# Nanobody designs against UPF0434 protein Nwi_0075

The target is UPF0434 protein Nwi_0075: MTPPHSDRPEDTADPKLLEILVCPVTKGPLELDGARRELISRSAKLAYPIRDGIPIMLPEEARKIE

The starting nanobody, numbered sequentially along its chain: EVQLVESGGGLVQPGRSLTLSCAASGFTVSDFLMTWYRQAPGKQRELVAFIYETRSDSADSVKGRFTISRDNAKNSIYLQMNSLRPEDTALYYCAAIPVGYDKKVKNGVYWGQGTQVTVSS

A model of the two together, with the target as the first chain:
């Protein structure tokens, strides 16, 4: 399986996707952390990774905060 | 087994229309953030359109010309492309981005292999 080449300097997901996504655990809002390439759910204490501009909205893949 | 199969690409003249299809198996399209991306040679991949739950939209570069839709009975999504221009020439991919629990998706995204659209005089 070979996905399209996606290692460009744009490290964030497309803004239109960010506007419609909510935390899948709490349905709460997400905050973009561009420096870490993550979408932060403060309510769930989870940081969802963004890989190659694609948000990985899987709680099992998320970094636990605090 | 998860599979995404795109079809409908081809060579067309500027100003014409095409409809791309993406048939999914192994998952239910209404449960995923379904997207169309495109990539021309030497360029970055770009989002074209998306649909998730009741919300859908297209990228600004194609807004008013391209429309995404979903047919849950056929477990498929479509991209209606109108008023095609040479700069729309690219390999078009559908992708399924899982959201939530129980998706058992390695690497976080399912991709199709793509269908080529070429817009040329």
């Amino acid at each position: 399986m070979t996905p399209p080449h996606s290692d460009r300097p744009e490290d964030t997901a497309d803004p239109k996707l960010l506007e419609i996504l909510v935390c899948p655990v709490t349905k709460g809002p997400l905050e973009l952390d561009g420096a870490r390439r993550e979408l932060i759910s403060r309510s769930a204490k989870l940081a969802y990774p963004i890989r190659d501009g694609i948000p990985i909205m899987l709680p099992e893949e998320a970094r636990k905060i605090e | 087994e998860v599979q995404l199969v795109e079809s409908g690409g081809g060579l067309v003249q500027p100003g014409r229309s095409l409809t791309l299809s993406c048939a999914a198996s192994g998952f239910t399209v209404s449960d995923f953030l379904m997207t169309w991306y495109r990539q021309a040679p030497g360029k970055q991949r770009e989002l074209v359109a998306f649909i998730y739950e009741t919300r859908s939209d297209s990228a600004d570069s194609v807004k008013g010309r391209f429309t995404i839709s979903r047919d849950n009975a056929k477990n498929s999504i479509y991209l209606q492309m109108n008023s095609l221009r040479p700069e729309d020439t690219a390999l078009y991919y559908c992708a399924a981005i899982p959201v939530g629990y129980d998706k058992k998706v390695k690497n976080g995204v399912y991709w199709g292999q793509g269908t080529q659209v070429t817009v040329s005089s």

Every structure and binding outcome here comes from computation, with no experimental measurement behind it.

## CDR2 and the flank of CDR3

The first design makes the change Phe50Tyr in CDR2, where the phenylalanine lies against target Lys16, Leu17 and Ile20. If it is applied, binding is predicted to stay flat. Tyrosine covers the same residues, so its hydroxyl seems to add nothing. The starting nanobody remains the reference, the best design so far.

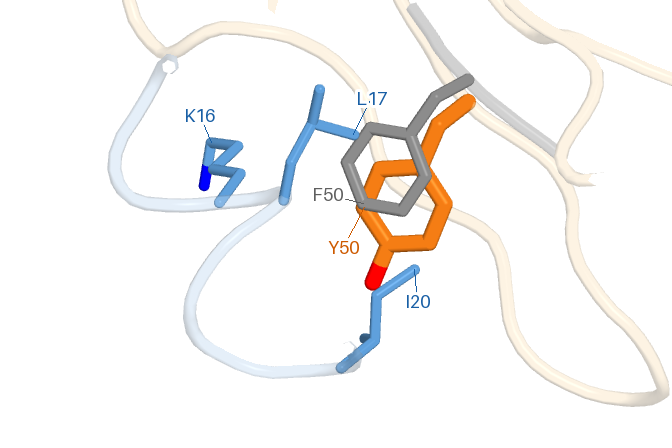
Phe50Tyr, with the old side chain gray, the new one orange, and target Lys16, Leu17 and Ile20 blue. Only one of the repeated predictions is pictured each time, with dashes for its possible hydrogen bonds; the text follows the consensus of the predictions, so the two can differ.

Lys103Met replaces a CDR3 lysine that has no consistent partner. Grafting it onto the reference leaves the modelled grip unchanged. Methionine only grazes target Glu60, probably too lightly to matter.

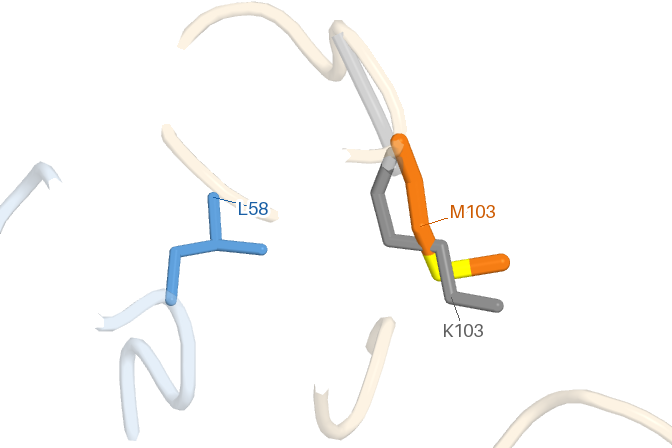
Lys103Met, shown with target Leu58.

Binder Asn107, further along CDR3, also lacks a lasting contact. The computed outcome of Asn107Trp is a loss of engagement. The nanobody can no longer be placed reliably on the target, so contacts offer no explanation, though a large aromatic ring may disturb the loop.

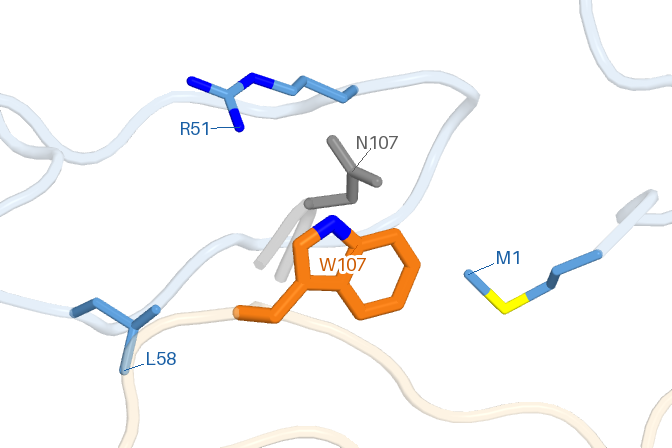
Asn107Trp overlaid on the reference pose, with target Met1, Arg51 and Leu58.

In CDR2, Arg55 rests on target Ile20 and hydrogen-bonds to its backbone. With Arg55Trp, predicted binding comes out weaker than for the reference. No dependable pose emerges; perhaps the rigid indole cannot fit where the flexible arginine does.

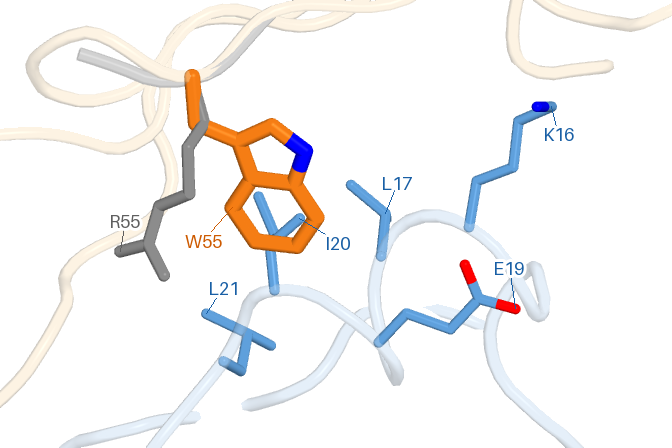
Arg55Trp overlaid on the reference pose, with target Lys16, Leu17, Glu19, Ile20 and Leu21.

Its neighbour Ser56 makes no regular contact with the target. Should Ser56Thr be adopted, the target is expected to be held about equally tightly. Threonine finds no partner either, which would explain the indifference.

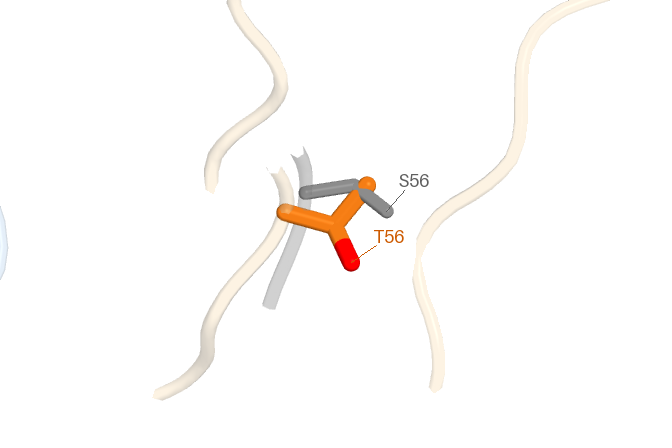
Ser56Thr, with no target residue near enough to draw.

## The base of CDR3 and the edge of CDR2

Pro98Thr changes a CDR3 proline that sits against target Leu58. If it is applied, predicted binding goes up, and this design becomes the reference. Threonine only brushes target Met57 and Leu58, but contacts shift elsewhere. Binder Leu33 now meets target Ile20 and binder Asp57 leans on target Lys16, while binder Arg55 loses its hydrogen bond and Val99 loses its packing on target Pro24 and Met57. Removing proline's backbone constraint may let the whole face settle differently.

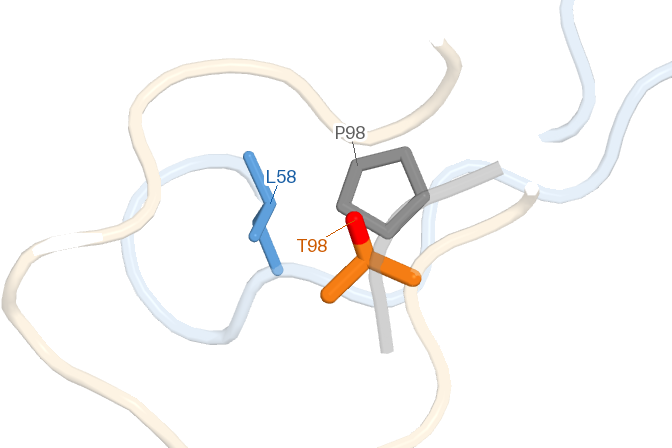
Pro98Thr, shown with target Leu58.

Next door, binder Ile97 nestles against target Ile54 and Pro55. Grafting Ile97Lys onto the reference greatly loosens its predicted grip. The binding mode becomes uncertain, and the likely cause is the cost of burying a charge against a nonpolar patch.

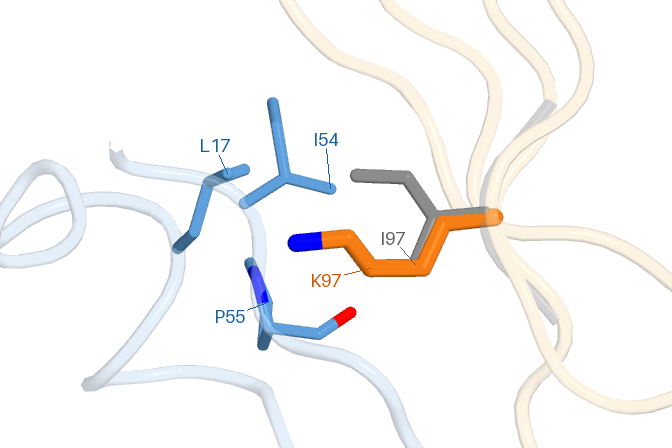
Ile97Lys overlaid on the reference pose, with target Leu17, Ile54 and Pro55.

In this reference, binder Asn107 just reaches target Leu58. The computed outcome of Asn107Phe is a large loss of engagement. As with tryptophan, there is no trustworthy pose to inspect, but together the two results suggest that this position tolerates aromatic bulk poorly.

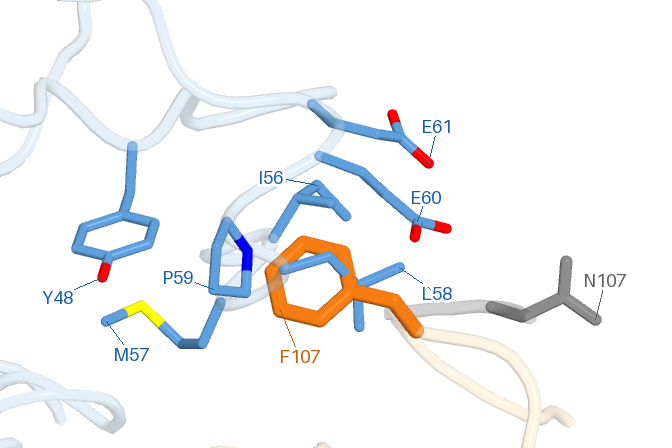
Asn107Phe overlaid on the reference pose, with target Tyr48 and Ile56 through Glu61.

Binder Asp57 forms a salt bridge with target Lys16, while binder Gly108 skims target Pro55, Ile56 and Leu58. With Asp57Arg+Gly108Trp, modelled binding comes out weaker than for the reference. The arginine bridges to target Glu19 instead and lies on Ile20, and the tryptophan covers target Arg51, Ile54 and Ile56. The nanobody shifts, gaining some other contacts but parting its Leu33 from target Ile20. The new contacts apparently do not repay the displacement, though neither change can be blamed alone.

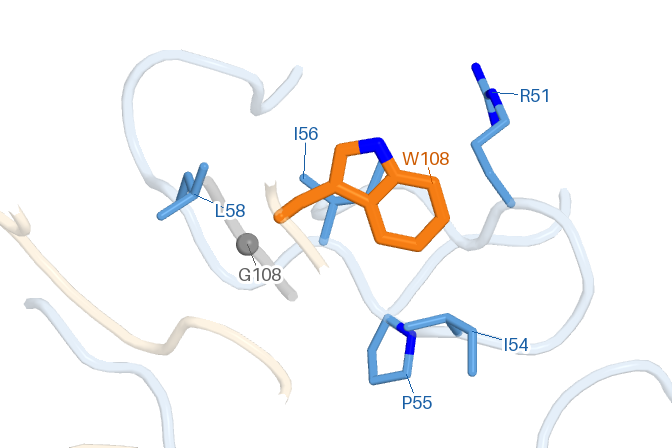
Gly108Trp, shown with target Arg51, Ile54, Pro55, Ile56 and Leu58.

Binder Ala59 lightly touches target Lys16, and binder Val109 sits on target Ile54. Should Ala59Asp+Val109Trp be adopted, the target is predicted to be held far more weakly. The complex has no well-defined arrangement. Tryptophan may overcrowd the surface around target Ile54, but the aspartate could also contribute.

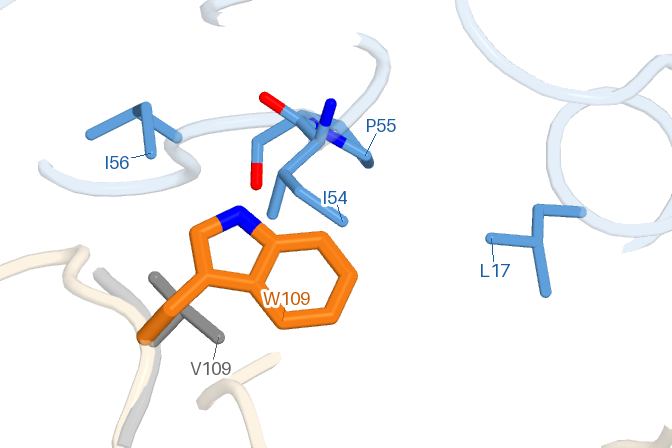
Val109Trp overlaid on the reference pose, with target Leu17, Ile54, Pro55 and Ile56.

## CDR3 around target Leu58

Lys104Ser+Asn107Glu replaces a binder lysine with no stable contact and the asparagine that grazes target Leu58. If the pair is applied, computed binding goes up, and both changes join Pro98Thr in the reference. The contacts do not explain the gain, since serine stays free and glutamate grazes the same leucine. Both changes make CDR3 less positive, which might help the loop's shape or its longer-range electrostatics.

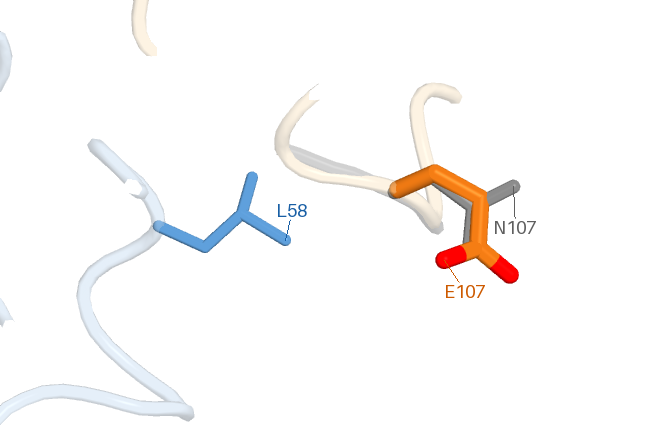
Asn107Glu, shown with target Leu58.

Binder Gly108 still lies at the fringe of target Pro55, Ile56 and Leu58. Grafting Gly108Phe onto the reference sharply loosens its modelled grip. The ring does pack against target Ile54, Ile56 and Leu58, but binder Leu33 comes off target Ile20, and binder Tyr101 off target Pro24. Since the Leu33 contact also disappears in the design with tryptophan here, glycine probably allows a close approach that a ring obstructs.

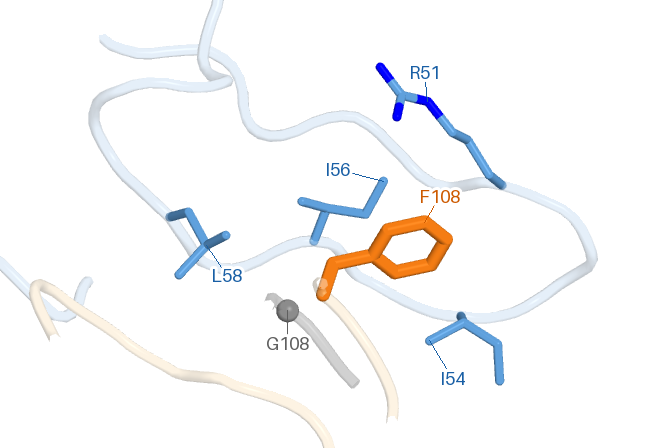
Gly108Phe, shown with target Arg51, Ile54, Ile56 and Leu58.

In the reference, binder Thr98 now rests on target Leu58, and binder Tyr101 on target Pro24 and Pro59. The predicted outcome of Thr98Ser+Tyr101Phe is essentially no change in engagement. Serine makes only glancing contact with target Met57 and Leu58, while phenylalanine keeps target Pro24 and trades Pro59 for Lys27. Unless their effects cancel, neither the threonine methyl nor the tyrosine hydroxyl seems essential here.

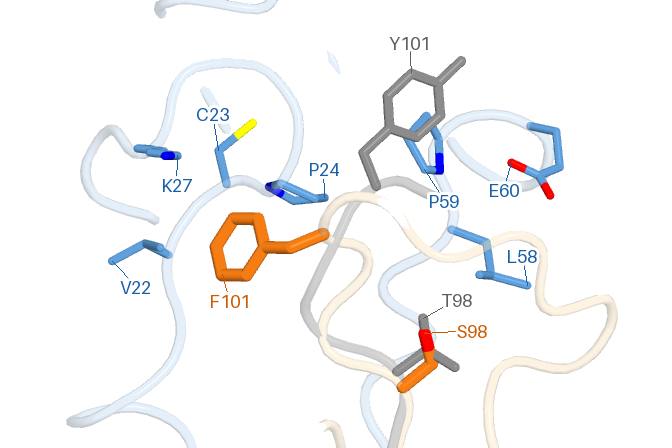
Thr98Ser+Tyr101Phe, with target residues including Pro24, Lys27, Leu58 and Pro59.

## CDR2 and the CDR3 stretch facing target Pro24

Ser58 in CDR2 makes marginal contact with target Lys16. Should Ser58Tyr be adopted, the target is expected to be held about as tightly as before. The ring engages that lysine no more than serine does, so it presumably finds room at the rim.

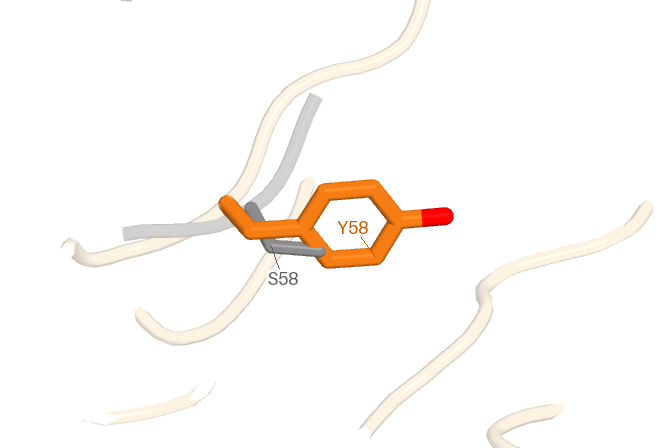
Ser58Tyr, with no target residue close enough to show.

Val99Ile+Glu107Asn enlarges a binder valine that skims target Leu21 and Pro24, and restores the original asparagine near target Leu58. If both are applied, predicted binding goes down steeply. Isoleucine settles on target Leu21 and asparagine brushes Ile56 and Leu58, but binder Thr98 and Tyr101 lose their packing on target Leu58 and Pro24, respectively. The added bulk, the lost charge or both may unseat the loop.

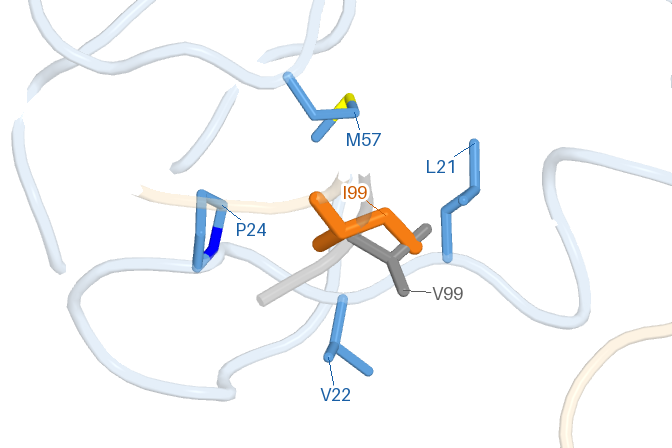
Val99Ile, shown with target Leu21, Val22, Pro24 and Met57.

Phe50Leu revisits the binder ring covering target Lys16, Leu17 and Ile20. Grafting it onto the reference leaves the computed grip about the same. Leucine reaches the same residues, as tyrosine does, so this helix seems to need hydrophobic cover without requiring an aromatic ring.

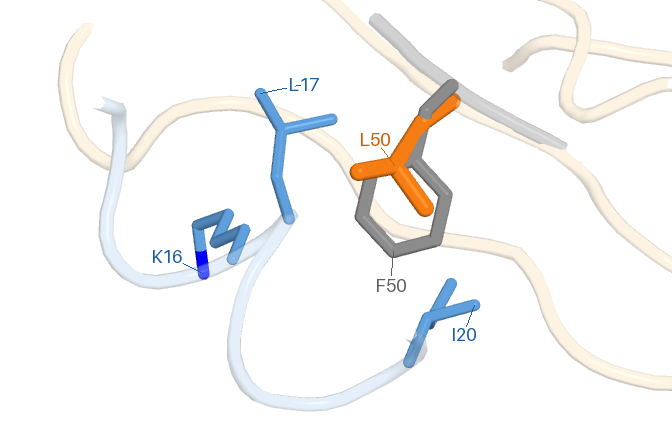
Phe50Leu, shown with target Lys16, Leu17 and Ile20.

Binder Ser58 and Glu107 have only faint contact with target Lys16 and Leu58, respectively. The modelled outcome of Ser58Ala+Glu107Val is a loss of engagement. The new residues make the same faint contacts, leaving the loss unexplained. Because position 58 tolerates tyrosine, suspicion falls on replacing the glutamate, though this design does not isolate it.

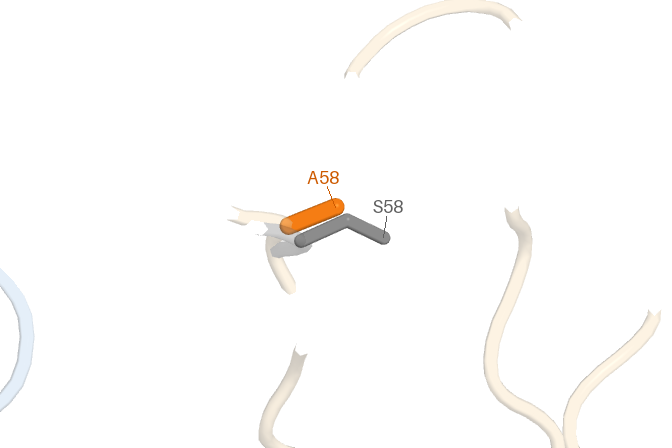
Ser58Ala, with no target residue within drawing distance.

Binder Gly100 just grazes target Pro24. With Gly100Asp, predicted binding comes out far stronger than for the reference, and the change is kept. The aspartate forms a salt bridge with target Lys27. Beside it, binder Val99 packs against target Met57, and binder Tyr101 gains a backbone-to-backbone hydrogen bond with target Pro24 and a hydrogen bond to target Glu60. The charge pair likely anchors the loop so that its neighbours seat better.

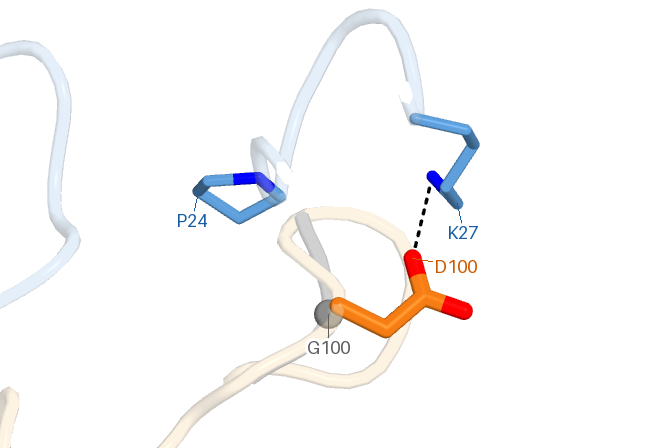
Gly100Asp, shown with target Pro24 and Lys27.

## The whole interface

The best design overall carries Pro98Thr+Gly100Asp+Lys104Ser+Asn107Glu, all in CDR3. It is predicted to bind far better than the starting nanobody, and its interface is modelled with confidence.

Its sequence: EVQLVESGGGLVQPGRSLTLSCAASGFTVSDFLMTWYRQAPGKQRELVAFIYETRSDSADSVKGRFTISRDNAKNSIYLQMNSLRPEDTALYYCAAITVDYDKSVKEGVYWGQGTQVTVSS

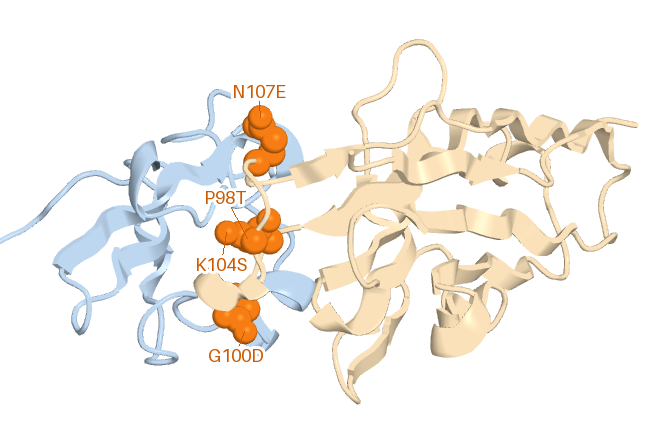
The final complex, with the target pale blue, the binder pale orange and the side chains that differ from the start as orange spheres.

The predictions favor hydrophobic cover over two target surfaces. Binder Leu33, Leu47, Phe50 and Tyr52 lie on the helix bearing target Leu17 and Ile20, with tyrosine or leucine also acceptable at position 50. Binder Tyr37, Ile97, Val109 and Trp111 surround target Ile54.

Around that core, they favor acidic side chains facing the target's lysines: binder Asp57 and Asp60 at Lys16 and, most clearly, binder Asp100 at Lys27. CDR3 does best with a small polar residue in place of proline at 98, an aromatic ring retained at 101, and Ser104 together with Glu107.

They give no reward for the larger side chains tried at binder positions 56 and 58, and they disfavor lysine at 97, tryptophan at 55, and aromatic bulk at 107, 108 and possibly 109. Extra local packing is best avoided where it pulls established contacts away from the target.